# Substitutions in a nanobody against a YopX domain protein

The target is a bacterial YopX protein domain-containing protein.

Target sequence: MNTIQYIKDWISNKESFSFFLPDGPQGRPFDKQYLIDGVIENQNGVTIKMSGGIEFEFEGEVQYRDEFCNLIVNGFSVLRYKVNGVVNSEYLEGEFCLNGF

Starting nanobody, numbered sequentially along the chain: EVQLQASGGGLVQPGGSLRLSCAASGIKFIDNENSWYRQAPGKQREVVATINIFGLTAYQDSVEGRFTISRDMAKNTVYLQMNSLKPEDTAVYFCNALEFDGRFYYYWGQGTQVTVSS

Structure prediction before any mutation:
């Protein structure tokens, strides 16, 4: 099973999500629960679409670590946090965490 | 300094119940995700139950329907109610807190032994 398919399967087993960006507390800690509308593969990476106009665009070959309710994603060359189509922040390294229940 | 201490273990017969407690100092559980883990002799530590800051819970398949994780914010304590215990539940049980402050950081408590045996 490739990395993107694992991420899709992990998400499909959950109903409610939060996230943490690589810069920690400034990166939207547990303030709200979201739905995930989709995971889209493209030529250069993967995009996770959440409710509330939130998107995470990953470029490069992402890796993951499954810690039960926390899926850690790293290895990306770029992560873009987008809100309503606007890039809010951009990360060239570090760890993204998807928290799901 | 952050300290977590699990307690409430003991010897119980199959079908019995126990309630584990994990008290914390140095952190407030309301701001943390909390989990119970267990480790049987010769096996890797495995997650049993998790509760997030909003009170959502998740359970390992083998314990779902039998175990309940909860928190008492006034006492800064997380609990694991274990019902319908089986010999396979025999393990040392640990609590942890996951802090999302700058990095993902886990605080681990010392464990408490649960033994299920006739």
């Amino acid at each position: 099973m490739n990395t993107i398919q694992y991420i899709k399967d992990w998400i499909s087993n959950k109903e409610s999500f939060s996230f943490f960006l690589p810069d920690g507390p400034q990166g939207r800690p547990f303030d709200k629960q979201y739905l995930i509308d989709g995971v889209i593969e493209n030529q250069n990476g993967v995009t996770i679409k959440m409710s509330g106009g939130i998107e995470f665009e990953f470029e490069g070959e992402v890796q993951y670590r499954d810690e039960f309710c926390n899926l850690i994603v790293n290895g990306f060359s770029v992560l873009r946090y987008k809100v309503n189509g606007v890039v809010n922040s951009e990360y060239l390294e570090g760890e993204f965490c998807l928290n799901g229940f | 300094e952050v300290q977590l201490q699990a307690s409430g273990g003991g010897l119980v017969q199959p079908g019995g119940s126990l309630r584990l407690s994990c008290a914390a100092s140095g952190i407030k559980f309301i701001d943390n995700e909390n989990s119970w883990y267990r480790q049987a002799p010769g096996k890797q530590r495995e997650v049993v139950a998790t509760i997030n800051i909003f009170g959502l819970t998740a359970y390992q398949d083998s314990v779902e329907g039998r175990f309940t994780i909860s928190r008492d914010m006034a006492k800064n304590t997380v609990y694991l109610q274990m019902n319908s215990l089986k010999p396979e539940d025999t393990a040392v049980y640990f609590c942890n807190a996951l802090e999302f402050d700058g990095r993902f950081y886990y605080y681990w408590g010392q464990g408490t032994q649960v033994t299920v045996s006739s």

All structures and binding effects here are computational predictions, not laboratory measurements.

## Mutant 1

Changing threonine 50 to valine in CDR2 and leucine 98 to threonine in CDR3 has no clear predicted effect. Valine, shaped like threonine, keeps the contacts with the target's Phe68, Cys69 and Phe101. Thr98 gives up a faint contact with target Asn70. The starting design remains the template.

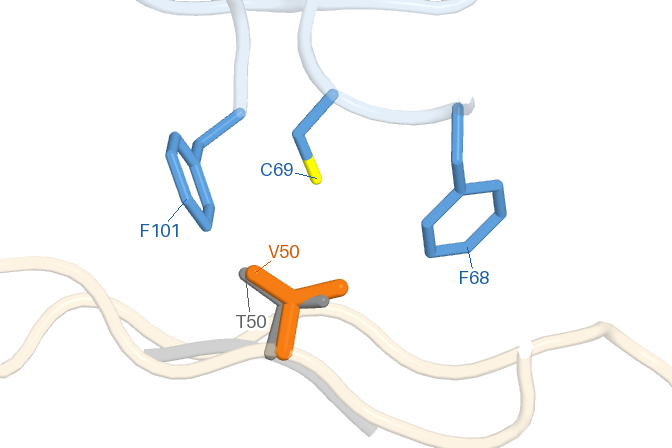
Threonine 50 to valine beside Phe68, Cys69 and Phe101, with the old side chain gray, the new one orange and target residues blue. Each close-up shows one of several predicted models, with close polar atoms joined by dashes; only those that persist from model to model count as bonds in the text.

## Mutant 2

In CDR3, leucine 98 to phenylalanine and phenylalanine 100 to tryptophan give a predicted gain. Phe98 reaches target Phe20, which leucine did not. Position 100 formerly lay against the target's Phe20 and Phe30; tryptophan covers Phe20, Leu21, Glu95, Phe96 and Cys97 and hydrogen-bonds to the Leu21 backbone. Larger rings seem to suit this mostly hydrophobic patch, and both enter the template.

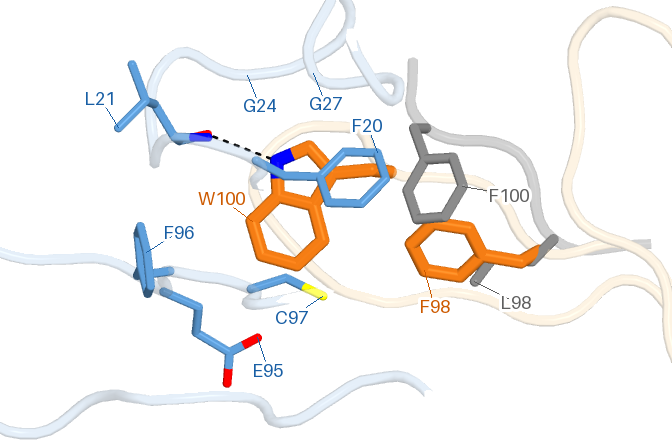
Leucine 98 to phenylalanine and phenylalanine 100 to tryptophan near target Phe20, Leu21 and Cys97.

## Mutant 3

Aspartate 31 to histidine (CDR1), isoleucine 51 to asparagine and leucine 56 to isoleucine (CDR2), and arginine 103 to lysine (CDR3) produce a predicted loss. In the template, Leu56 rests on the target's Gln33 and Phe101, while the other three only graze the target. The mutant cannot be placed reliably, leaving the cause open.

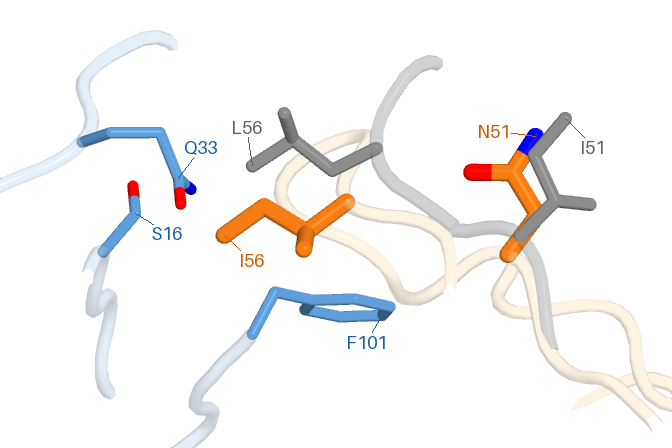
Leucine 56 to isoleucine and isoleucine 51 to asparagine, overlaid on the earlier pose, with target Ser16, Gln33 and Phe101.

## Mutant 4

For tryptophan 100 to tyrosine, the predicted effect is negative. No dependable binding geometry emerges. Tyrosine's single ring may be unable to reproduce tryptophan's broad packing and its bond to the backbone of target Leu21.

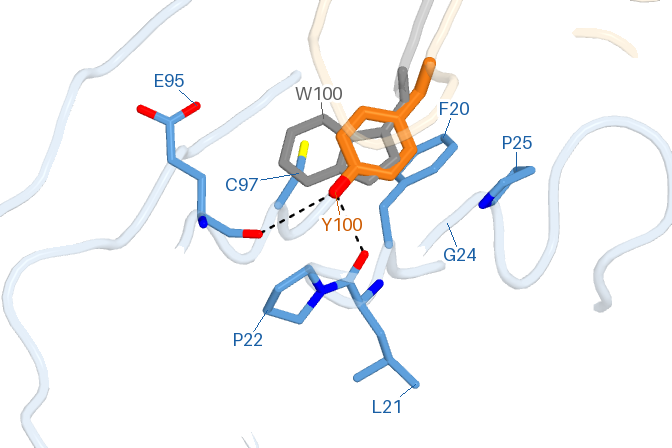
Tryptophan 100 to tyrosine near target Phe20, Leu21, Glu95 and Cys97.

## Mutant 5

Asparagine 52 to aspartate, in CDR2, brings a predicted loss. Asparagine lies against target Phe101, whereas aspartate forms a salt bridge with target Arg28 in a different binding pose. A new charge pair need not help when the rest of the interface shifts.

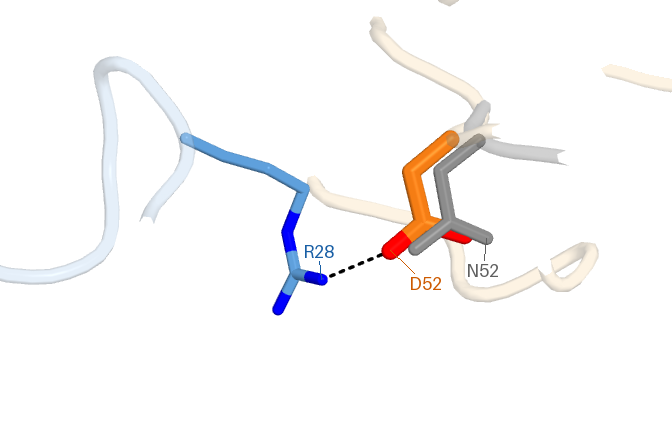
Asparagine 52 to aspartate with target Arg28, the old binder overlaid on the new pose.

## Mutant 6

Asparagine 32 to histidine, in CDR1, yields a predicted gain. Neither residue contacts the target consistently, so the contacts offer no explanation; an effect on loop shape is possible. His32 joins the template.

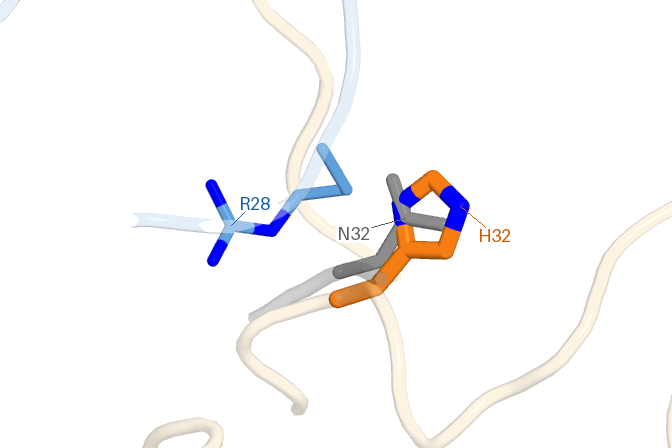
Asparagine 32 to histidine, shown with target Arg28.

## Mutant 7

Returning tryptophan 100 to phenylalanine causes a predicted loss. The smaller ring still meets the target's Phe20, Glu95 and Cys97, but misses Phe96 and has no NH to donate to the Leu21 backbone. Alongside the tyrosine result, this suggests that the indole's size and hydrogen bond matter.

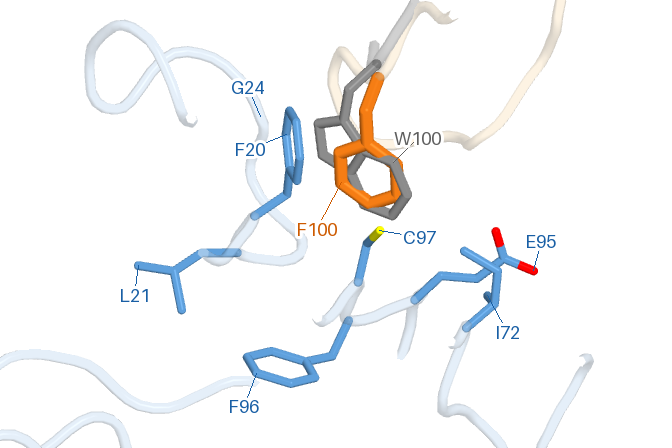
Tryptophan 100 to phenylalanine among target Phe20, Leu21, Glu95, Phe96 and Cys97.

## Mutant 8

Asparagine 52 to valine and alanine 58 to valine in CDR2, with tryptophan 100 to methionine and phenylalanine 104 to asparagine in CDR3, give a large predicted loss. All four original residues touch the target, with Ala58 against its Phe68 and Phe101, and Phe104 against its Glu67, Asn70 and Ile72. The mutant's placement is uncertain. Removing Trp100 plausibly contributes, but is not isolated here.

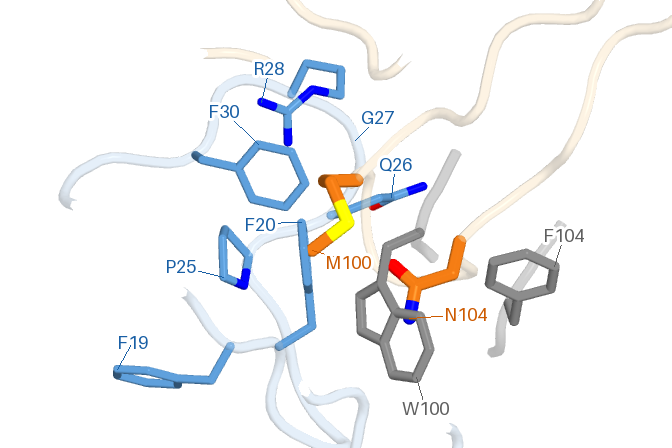
Tryptophan 100 to methionine and phenylalanine 104 to asparagine, overlaid on the earlier pose, with target Phe20, Pro25, Arg28 and Phe30.

## Mutant 9

The predicted effect of isoleucine 53 to leucine (CDR2) with glycine 102 to proline (CDR3) is strongly negative. Both positions lose marginal contacts. Nearby, the binder's Phe98 leaves target Phe20 and its Trp100 loses the backbone hydrogen bond, while Phe104 moves onto that patch. Rigid proline may reshape CDR3, though it is not tested alone.

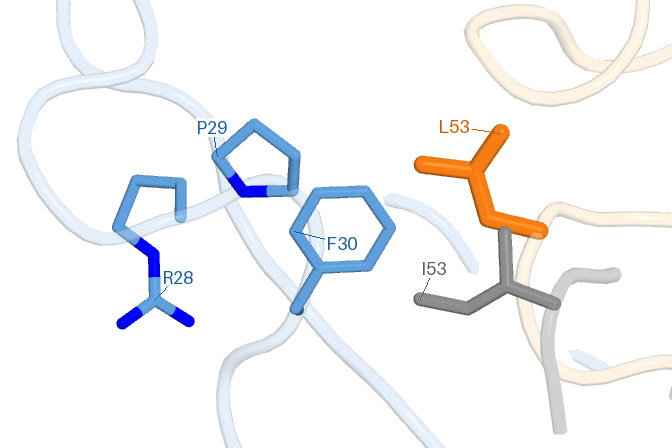
Isoleucine 53 to leucine near target Arg28, Pro29 and Phe30.

## Mutant 10

Aspartate 31 to glutamate (CDR1) and leucine 56 to arginine (CDR2) are predicted to be about neutral. Arg56 retains leucine's contact with target Phe101, reaches target Ser16 and hydrogen-bonds to target Gln33. Position 31 loses a backbone hydrogen bond to target Arg28, so the effects may cancel. The template stays unchanged.

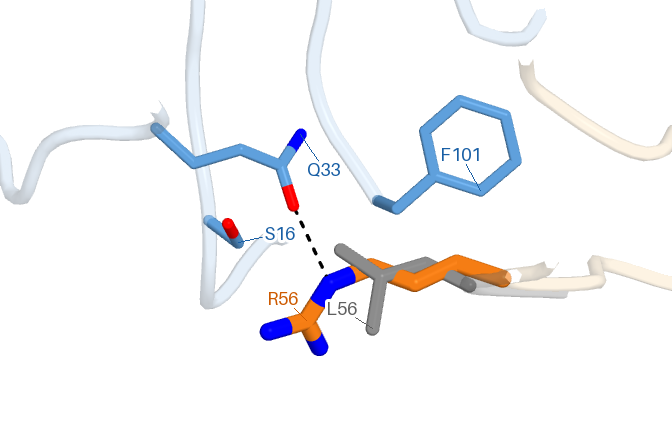
Leucine 56 to arginine beside target Ser16, Gln33 and Phe101.

## Mutant 11

A predicted loss follows tyrosine 106 to phenylalanine in CDR3. Both rings only brush target Glu67, so the contacts reveal little. The hydroxyl may be useful near this carboxylate, to which Tyr106 hydrogen-bonds in the starting design.

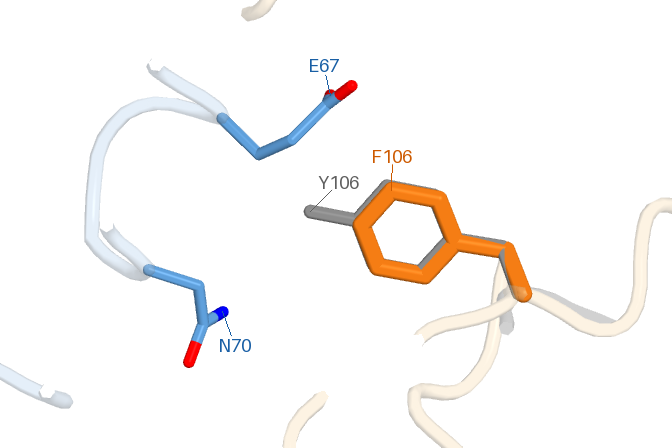
Tyrosine 106 to phenylalanine near target Glu67 and Asn70.

## Mutant 12

Histidine 32 to tyrosine in CDR1, plus isoleucine 51 to tyrosine, asparagine 52 to valine and isoleucine 53 to lysine in CDR2, leads to a large predicted loss. Of the original residues, only Asn52 has substantial contact, with target Phe101. No trustworthy complex is modelled, and no single substitution can be blamed.

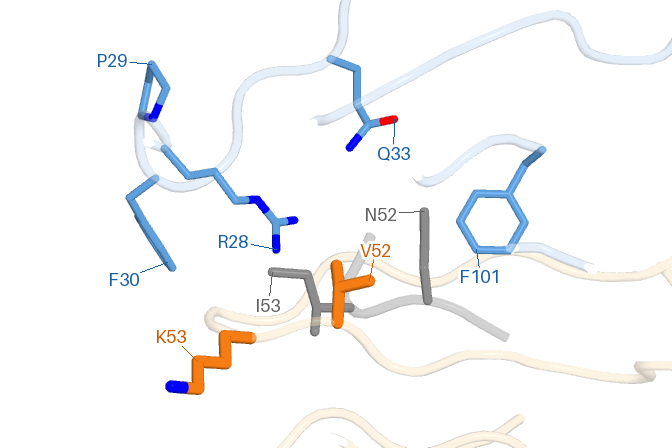
Asparagine 52 to valine and isoleucine 53 to lysine near target Arg28, Phe30 and Phe101.

## Mutant 13

With glutamate 33 to glutamine (CDR1) and phenylalanine 104 to alanine (CDR3), the predicted effect is positive. The binder's Gln33 keeps the hydrogen bond to target Asn99 and the contact with target Phe101, but releases target Asn70. Ala104 largely vacates the target's Glu67, Asn70 and Ile72, and the binder's Tyr106 now hydrogen-bonds to Glu67 and Asn70. Less bulk may make room for tyrosine, or less charge may help near Glu67. Both substitutions are carried forward.

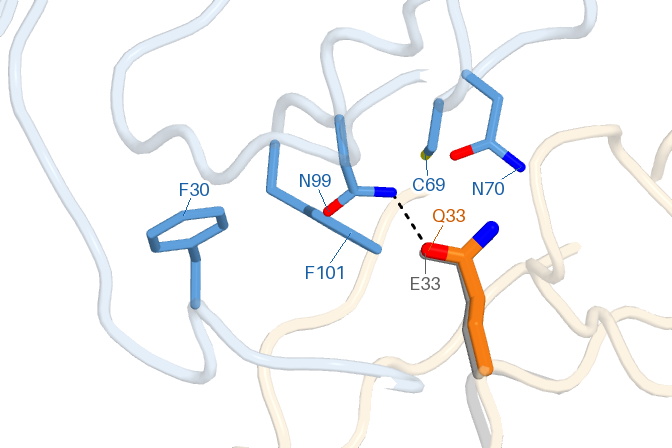
Glutamate 33 to glutamine near target Asn70, Asn99 and Phe101.

## Mutant 14

Lysine 28 to isoleucine and phenylalanine 29 to leucine in CDR1, with aspartate 101 to leucine and tyrosine 105 to valine in CDR3, deliver a predicted gain. Position 101 skims the target's Gly24 and Pro25 before and after, and the others make no lasting contact, so the gain is unexplained. All four enter the template.

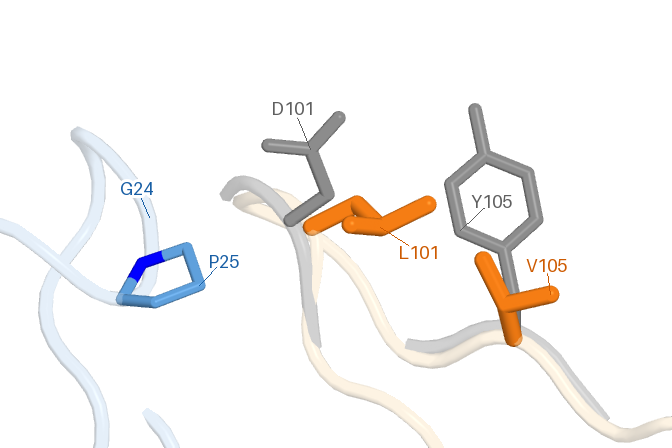
Aspartate 101 to leucine and tyrosine 105 to valine, with target Gly24 and Pro25.

## Mutant 15

Threonine 50 to tryptophan (CDR2) and tyrosine 106 to glutamine (CDR3) incur a large predicted loss. Trp50 meets the same target residues as threonine. Gln106 still hydrogen-bonds to target Glu67 but loses the ring's packing and the bond to target Asn70. The binder's Gln33, Phe98 and Trp100 also shed contacts, perhaps because the bulky Trp50 displaces the nanobody.

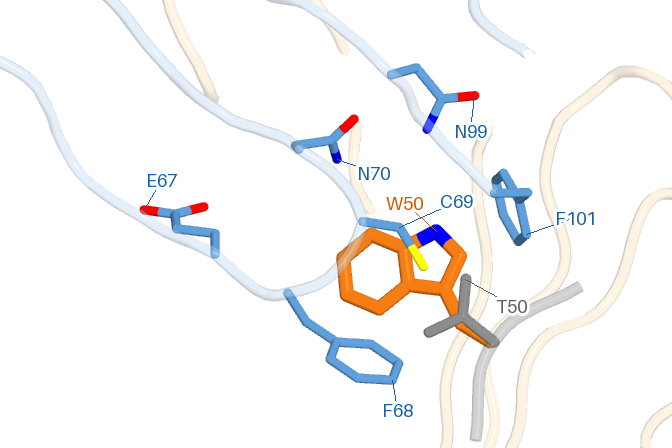
Threonine 50 to tryptophan near target Phe68, Cys69 and Phe101.

## Mutant 16

For threonine 50 to phenylalanine with phenylalanine 98 to asparagine, the predicted effect is strongly negative. The ring at 50 finds no additional partners, while the small, polar Asn98 loses target Phe20. New hydrogen bonds from binder Gln33 to target Asn70 and binder Asn52 to target Asn99 apparently cannot compensate.

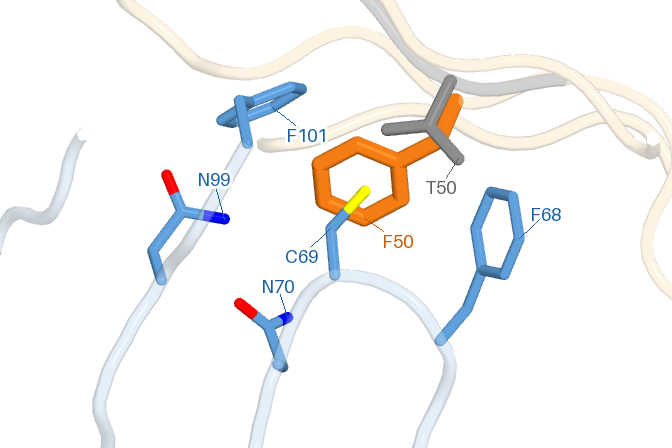
Threonine 50 to phenylalanine near target Phe68, Cys69 and Phe101.

## Mutant 17

Phenylalanine 98 to tyrosine results in a large predicted loss. The ring stays against target Asn70 but parts from target Phe20. The added hydroxyl probably fits poorly in this snug, hydrophobic spot.

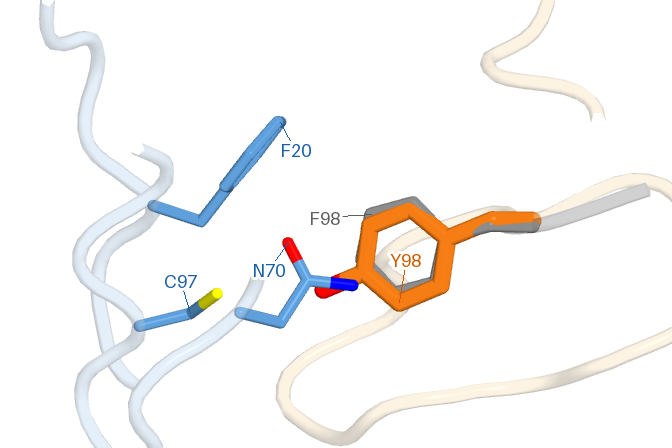
Phenylalanine 98 to tyrosine with target Phe20, Asn70 and Cys97.

## Mutant 18

Threonine 50 to leucine and phenylalanine 54 to tyrosine, both in CDR2, give a large predicted loss. Leu50 and the binder's Ala58 lose target Phe68. Tyr54 hydrogen-bonds to the backbone of the target's Phe30 and Asp31, but abandons phenylalanine's contacts with the target's Lys32 and Gln33. Either substitution could be responsible.

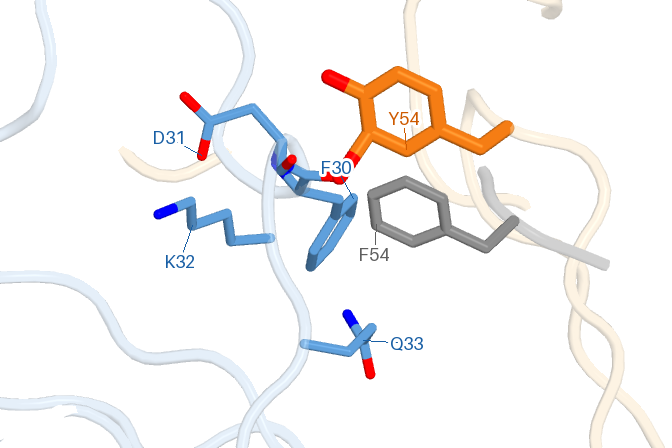
Phenylalanine 54 to tyrosine beside target Phe30, Asp31, Lys32 and Gln33.

## What the predictions favor

Mutant 14 is the best design, with a large predicted gain over the start and a confidently modelled interface.

Final sequence: EVQLQASGGGLVQPGGSLRLSCAASGIILIDHQNSWYRQAPGKQREVVATINIFGLTAYQDSVEGRFTISRDMAKNTVYLQMNSLKPEDTAVYFCNAFEWLGRAVYYWGQGTQVTVSS

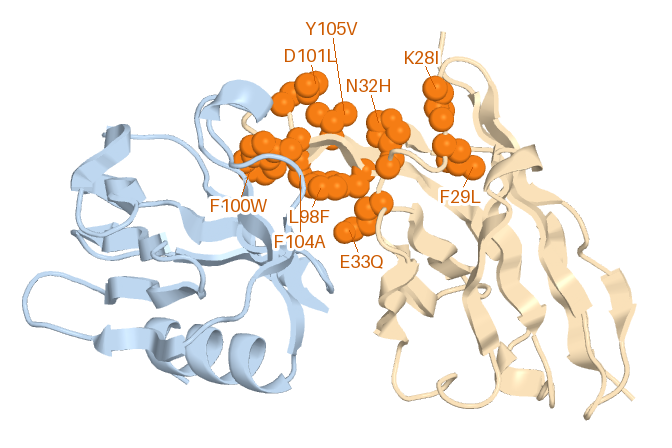
The final complex, with the target pale blue, the binder pale orange and side chains that differ from the start as orange spheres.

The predictions favor two aromatic anchors in CDR3: Phe98 against target Phe20, and Trp100 spanning the target's Phe20, Leu21 and Glu95 to Cys97 while bonding to the Leu21 backbone. Tyr106 supplies a ring and hydroxyl for the target's Glu67 and Asn70, in a design with small Ala104 and with neutral Gln33 bonded to target Asn99.

The binder's Val47, Thr50, Asn52, Leu56 and Ala58 cover the target's Phe68, Cys69 and Phe101, and its Phe54 lies along target Asp31 to Gln33. Position 50 appears to need a compact side chain, although larger ones are tested only alongside other substitutions.

The predictions disfavor tyrosine at 98, single rings at 100, aspartate at 52, removing the hydroxyl at 106 and, less certainly, proline at 102. Extra polar contacts bring no predicted gain in mutants that also disturb the established packing.